User: Which surface does the binder cover on this target, a histidine kinase from Mycobacteriales?

Target: MTDRRDVSSDERLLVERVVGVGDPLRVGWFRYRFGTHRWEWSDEVAAMHGYAPGTQPTTELLLSHKHPRDRDRLEAMITSVEDGGAFSSHHRIVDTNGQVRDVLVVSEPWRDESGAVIGTAGYYIDVTETAEEFRREALDTTLPGVLEARTVIEQAKGALMLVYAISAEQAFRVLRWRSQETNVKLRTIAERVVAELPKVAGDEVKLRTRLDHVLLTAHMPDSVKE

Starting 86-residue minibinder: GEEEEKARRRRVLRVALRRMVAQLRHIRRKIEKNEDLGLSPEEKARHFNRILSALSMFVGMRMDELGFTDDEIVDFRRKLKKRVLS

This is the structural model for those sequences.
């Protein structure tokens, strides 16, 4: 059974809006070594930025390609990566032709033979076709304000806004999806997310990993988790 | 009518699921075959699981913007994880 004959042309367009045109998503690797401040990236990542194969990145080069609305946040995150070796973001870059591309970036601590963290290594995924018309403007102006919110639901939304780089409205809907998926009250989900935040403070990748796990298990009472 | 629209949405989601599973399997293959980063199988699995979670969330957010219901989104994301991780 082929996709071309299962759906109409209008239905095919809606499929493309959900998951993209159908070409394989572009994926590339990268790594950053703390001691030398040396970046390496695959040819695929270079191409996402508009460079020929073999182009050597620097921190300055990478920051120069960040979309202006994302730059200050990403600069802060890159500076903090030397504390924990992890980086996670959905953000925009502007390639050498001025074209905006949406990327998902994930990385984990890069360790030497002794187990010591010497850098971070991970992947870029170009999601431009699936992220077209995606709006992130509210996130840039609301992160400090979300941390000032006094209800537990607003605090959990703020954490999700940070981890997933999404609006407050979508952060609320993420909590609703988990509430519906687990049949647990939304406030209870939010309380458990917030309770985990101090345990992962200062490590964005640990925060995301911890929050993903907490979000997926927030429906469970503590006695069941044993 | 309403029944026709419900059938339309089911067809769309079935095709979308098949495509996203294929995309995630492609990504897994690239990670598993990548020797440039020197990652262990456990590290590769952690990277893939984070990518799966991120893409599943991204697609859910996209479905939300396009007017899919919470039930449709939850079901899609559950099926995606099941088929990719099975």
């Amino acid at each position: 059974m082929t996709d071309r004959r299962d759906v109409s042309s209008d239905e095919r367009l809606l499929v493309e809006r959900v998951v993209g045109v159908g070409d394989p998503l572009r994926v590339g690797w990268f790594r950053y070594r703390f001691g030398t401040h040396r970046w390496e990236w695959s040819d695929e990542v270079a191409a996402m930025h508009g460079y020929a194969p073999g182009t050597q990145p620097t921190t300055e080069l990478l920051l120069s390609h960040k979309h202006p609305r994302d730059r200050d946040r990403l600069e802060a995150m890159i500076t903090s990566v030397e504390d924990g070796g992890a980086f996670s973001s959905h953000h925009r870059i502007v390639d050498t032709n001025g074209q905006v591309r949406d990327v998902l970036v994930v990385s984990e601590p890069w360790r030497d033979e002794s187990g010591a963290v010497i850098g971070t290594a991970g992947y870029y995924i170009d999601v431009t076709e699936t992220a077209e018309e995606f709006r992130r403007e509210a996130l840039d102006t609301t992160l400090p304000g979300v941390l000032e919110a006094r209800t537990v639901i607003e605090q959990a939304k703020g954490a999700l806004m940070l981890v997933y780089a999404i609006s407050a409205e979508q952060a609320f809907r993420v909590l609703r999806w988990r509430s519906q998926e687990t049949n647990v009250k939304l406030r209870t989900i939010a309380e458990r997310v917030v309770a985990e935040l101090p345990k992962v403070a200062g490590d964005e990748v640990k925060l995301r990993t911890r929050l993903d796990h907490v979000l997926l298990t927030a429906h469970m009472p503590d006695s069941v988790k044993e | 009518g309403e029944e026709e629209e419900k059938a339309r949405r089911r067809r769309v989601l079935r095709v979308a699921l098949r495509r996203m599973v294929a995309q995630l399997r492609h990504i897994r293959r690239k990670i598993e075959k990548n020797e440039d980063l020197g990652l262990s199988p456990e590290e590769k699995a952690r990277h893939f699981n984070r990518i799966l979670s991120a893409l599943s969330m991204f697609v859910g957010m996209r479905m939300d913007e396009l007017g899919f219901t919470d039930d449709e989104i939850v079901d899609f994301r559950r099926k995606l994880k099941k088929r990719v991780l099975s």

Model: It covers a helix near the target's N-terminus, carrying L14, V15, V18 and V19, and a sheet face that includes W29, V106 and Y123. All structures and binding outcomes here are computer predictions, not measurements.

User: The binder's loop residue D36 lies against target W29 and hydrogen-bonds to W29 and R31. Is the D36A candidate predicted to bind worse than the start?

Model: No, it is predicted to bind better and becomes the reference. Alanine keeps the W29 contact without the hydrogen bonds. A small nonpolar group probably suits that ring better than a carboxylate.

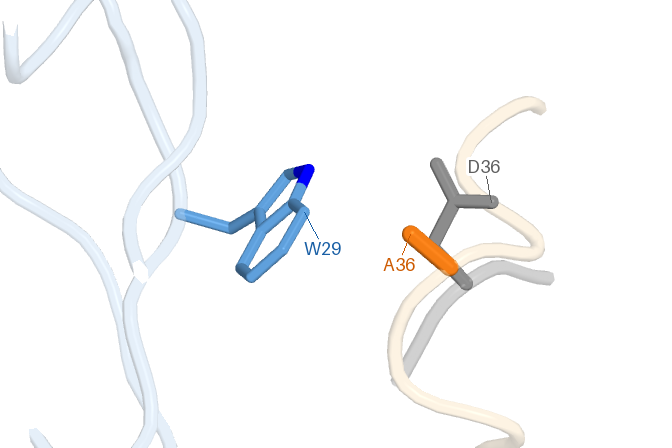
D36A beside W29, with the old side chain gray, the new one orange and target residues blue. The close-ups each come from a single predicted structure, whose polar contacts are dashed; a bond that most other predictions lack is treated as absent in the text.

User: That alanine rests on target W29. Would A36G count as affinity-maturing in the model?

Model: No, predicted affinity erodes. Glycine loses W29 and only grazes target R31. The methyl group likely supplies useful packing and steadies the loop.

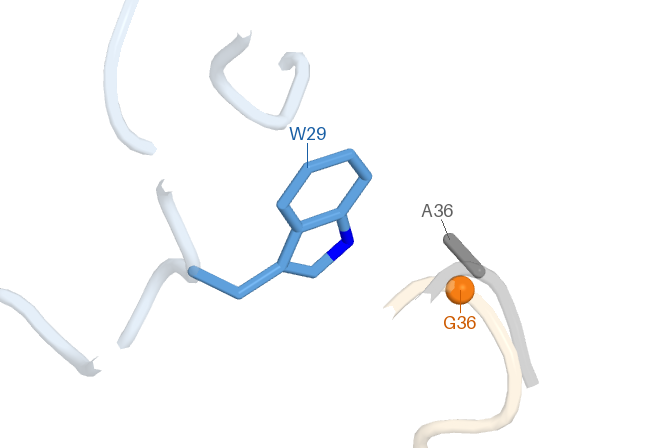
A36G with target W29.

User: Tell me if A36V, at the same W29 contact, compromises predicted binding.

Model: Yes, it does. Valine touches W29 and regains the backbone hydrogen bond to target R31, but binder N34 loses its bond to target Y123. Branching may crowd the loop, so A36 stays.

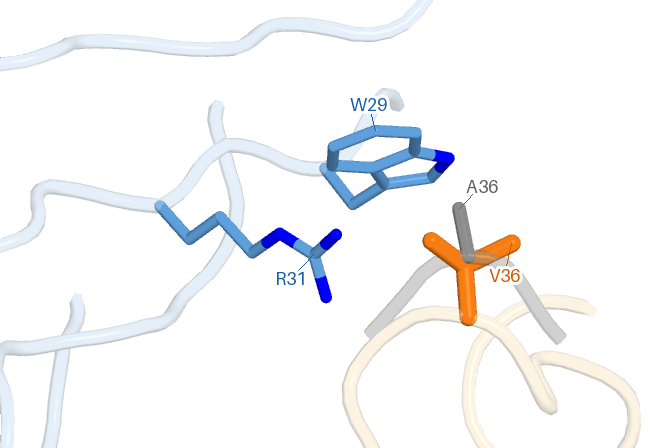
A36V with target W29 and R31.

User: G60, in the binder's second helix, has no lasting target contact. Does G60A make a worse predicted binder?

Model: No, it is predicted to bind about the same. Alanine reaches target W177, apparently to little effect, and is not kept.

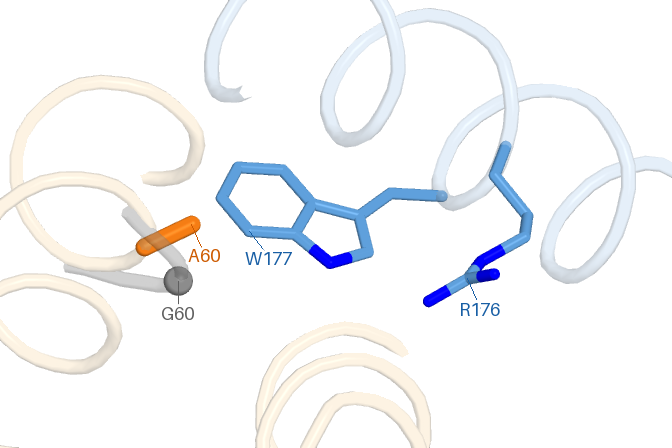
G60A with target R176 and W177.

User: The binder's loop residue N34 touches target W29 and hydrogen-bonds to Y123. Would N34L mature predicted affinity?

Model: No, it erodes it. Leucine touches both rings but cannot form that hydrogen bond, which probably helps position the loop.

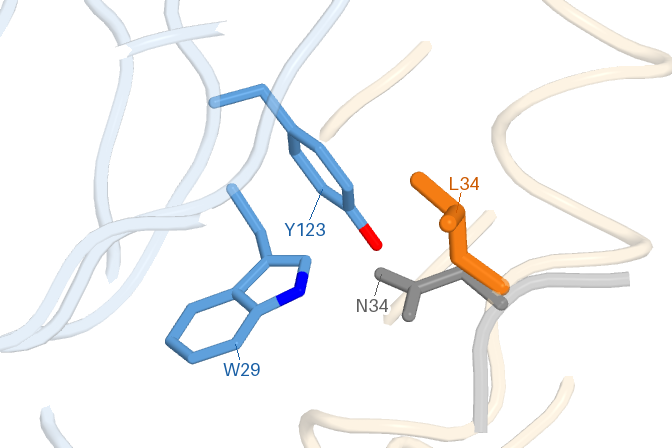
N34L with target W29 and Y123.

User: Does N34K, replacing the same partner of W29 and Y123, compromise modelled binding?

Model: Yes, modelled binding suffers. Lysine touches both rings and forms a salt bridge with target E44, yet also loses the Y123 bond. Both replacements suggest that the short amide matters.

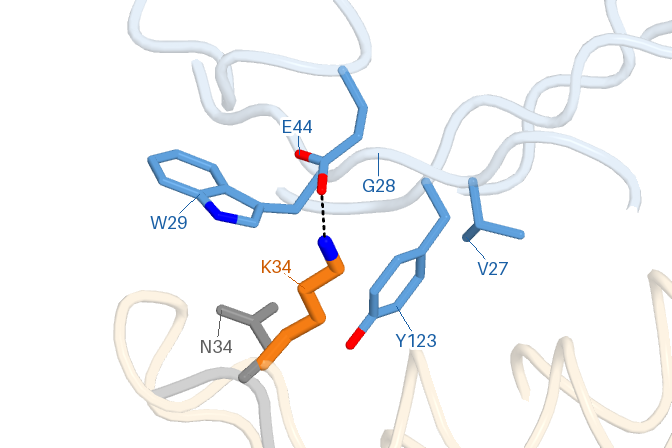
N34K with target V27, G28, W29, E44 and Y123.

User: I31, in the binder's first helix, leans on target Y123. Is I31W expected to bind worse than the reference?

Model: Yes, far worse in the prediction. Tryptophan touches target V27 and Y123, but the binder shifts, losing salt bridges to target D3 and D6. The ring is probably too bulky.

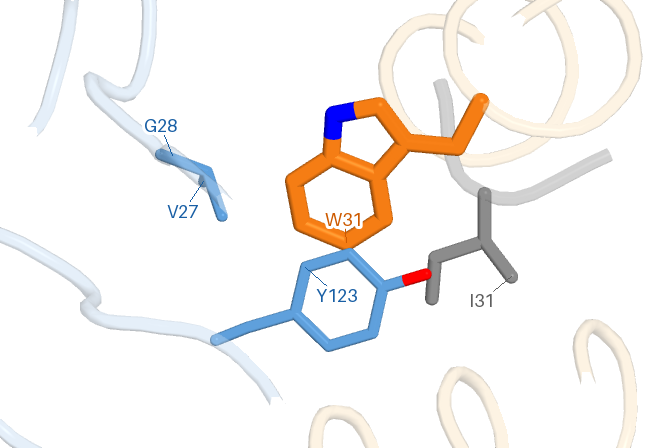
I31W with target V27, G28 and Y123.

User: F58, in the binder's second helix, sits against target H90, L104, V127 and T130. Would F58Y be affinity-maturing in the model?

Model: Yes, predicted affinity matures, and this candidate becomes the reference, carrying A36 and Y58. Tyrosine still meets H90, L104 and V127 and hydrogen-bonds to the V127 backbone, while binder R62 gains a salt bridge to target E129. The hydroxyl likely anchors a ring that already fits.

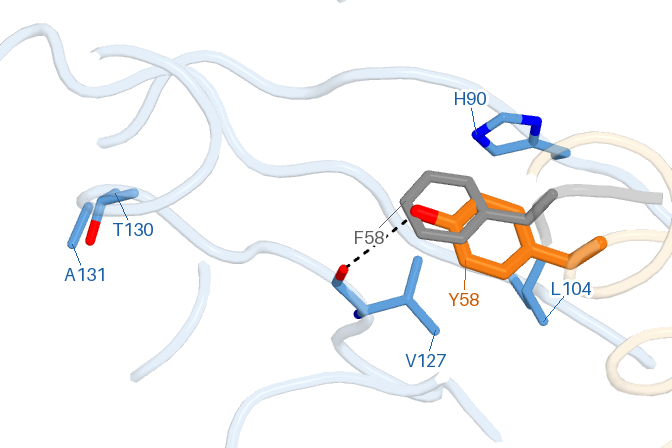
F58Y with target H90, L104, V127, T130 and A131.

User: Back at the binder's contact with target Y123, tell me if I31V compromises predicted binding.

Model: No, predicted binding is intact, though I31 stays. Valine still reaches Y123, so a modest branched side chain seems sufficient.

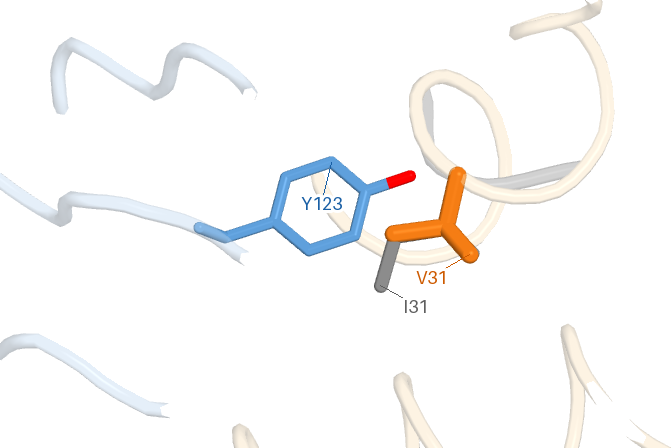
I31V with target Y123.

User: R62, in the binder's second helix, bonds to the target's R17 backbone and pairs with E129 and E132. Is R62N a worse predicted binder?

Model: No, it is predicted to bind about the same, and R62 stays. Asparagine touches target V18 and hydrogen-bonds to the V18 and T130 backbones, perhaps offsetting the lost salt bridges.

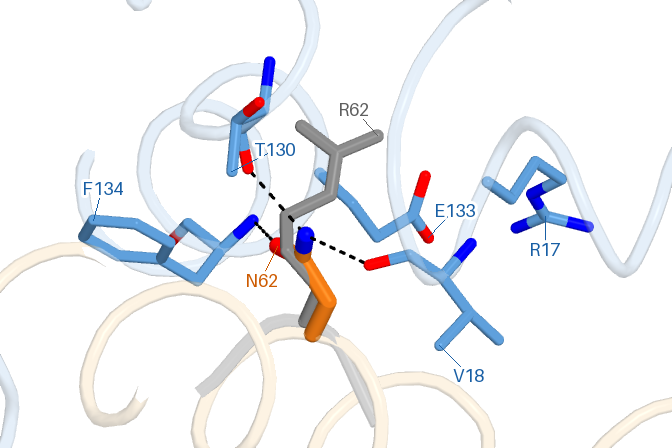
R62N, with the old binder overlaid on the new pose, beside target R17, V18, T130, E133 and F134.

User: R50, in that helix, touches target A86 and V106, hydrogen-bonds to S88 and the S107 backbone, and forms a salt bridge with E108. Would R50I mature computed affinity?

Model: No, computed affinity falls sharply. Isoleucine retains only V106, and the binder shifts. Arginine's reach and charged tip probably hold it in place on the sheet.

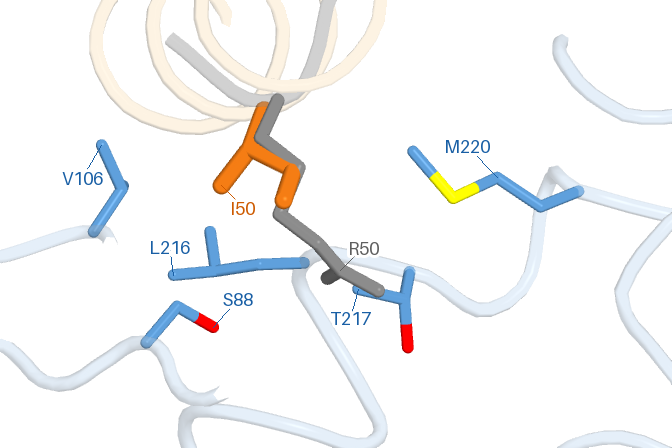
R50I, with the old binder overlaid on the new pose, beside target S88, V106, L216, T217 and M220.

User: V59, also in the binder's second helix, just brushes target V18 and V19. Does V59L compromise predicted binding?

Model: Yes, it does. Leucine makes no closer contact, while binder L55 loses target L25 and salt bridges to target D3 and E129 disappear. Its different shape may disturb nearby packing.

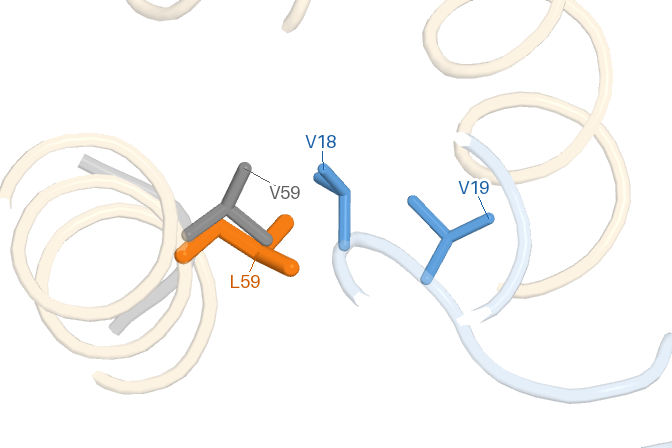
V59L with target V18 and V19.

User: R10, in the binder's first helix, makes no consistent target contact. Is R10Q expected to bind worse?

Model: No, predicted binding is about the same, and R10 stays. Glutamine also remains clear of the target, which likely explains the tolerance.

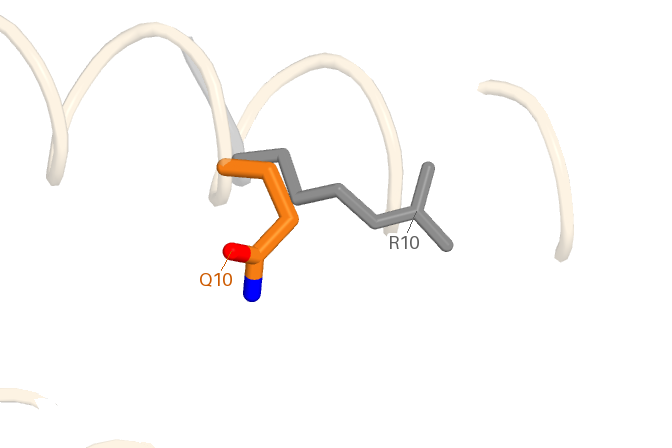
R10Q, with no target residue close enough to draw.

User: M20, in the same helix, rests on target V19. Would M20Q count as maturing predicted affinity?

Model: No, predicted affinity declines. Glutamine still touches V19, but binder Q23 loses its contact with target P24 and its bond to the L25 backbone. A polar amide probably suits this greasy patch poorly.

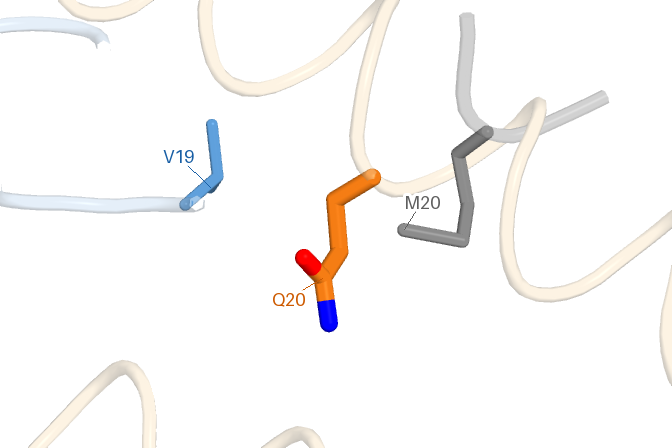
M20Q with target V19.

User: The binder's loop residue F68 nestles against target L14 and V18. Tell me if F68Y compromises modelled binding.

Model: Yes, modelled binding weakens. Tyrosine loses L14 and scarcely reaches V18, and the binder shifts. These nonpolar side chains likely offer the hydroxyl no partner.

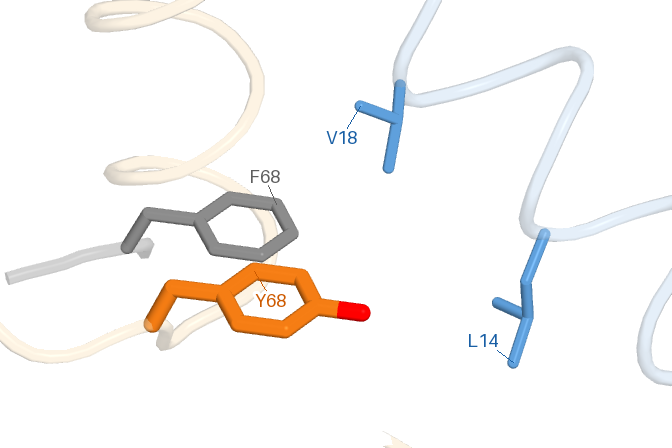
F68Y with target L14 and V18.

User: M57, in the binder's second helix, has no stable target contact in the reference. Is M57F a worse predicted binder?

Model: Yes, it is predicted to bind worse. Phenylalanine finds no stable contact either. Binder R62 loses its salt bridge to target E129, but the contacts leave the cause unclear.

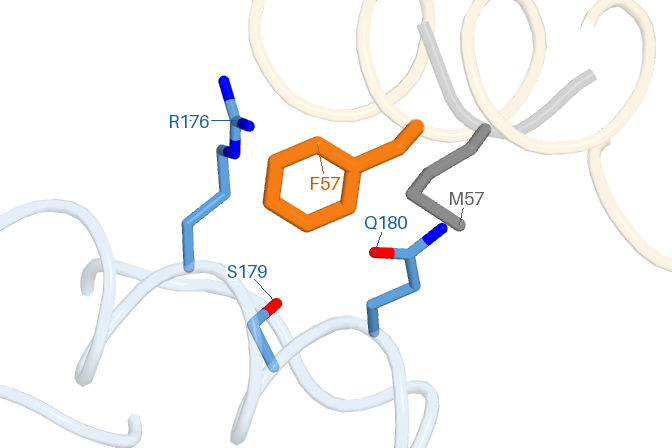
M57F with target R176, S179 and Q180.

User: Which design comes out best overall?

Model: The one carrying D36A and F58Y, which has a confidently modelled interface and is predicted to bind far better than the start.

Its sequence: GEEEEKARRRRVLRVALRRMVAQLRHIRRKIEKNEALGLSPEEKARHFNRILSALSMYVGMRMDELGFTDDEIVDFRRKLKKRVLS

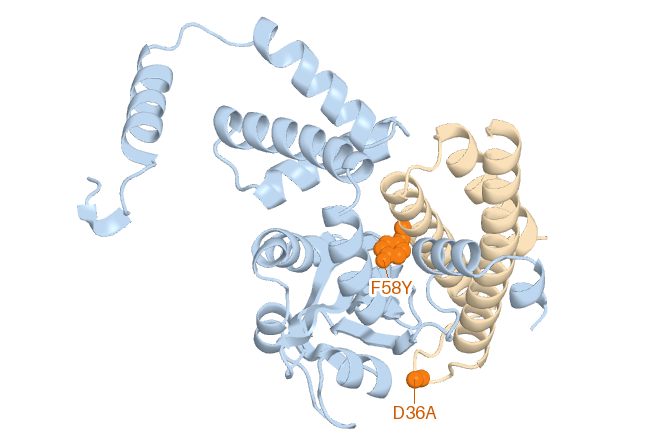
The final complex, with the target pale blue, the binder pale orange and the side chains of D36A and F58Y as orange spheres.

User: What does this target want from a binder?

Model: On the target's sheet, the predictions favor arginine at binder position 50 to engage S88, S107 and E108, and tyrosine at 58 to bond to the V127 backbone. Around target W29 and Y123, they favor isoleucine or valine at 31, asparagine at 34 and alanine at 36. Against the target's helix, they favor nonpolar M20 and F68, with V59 nearby. Binder positions 10, 60 and 62 tolerate the replacements tried.

The predictions argue against extra bulk at 31, 57 or 59, glycine or valine at 36, losing the polar bonds at 34 or 50, and adding polar groups against the target's L14, V18 and V19.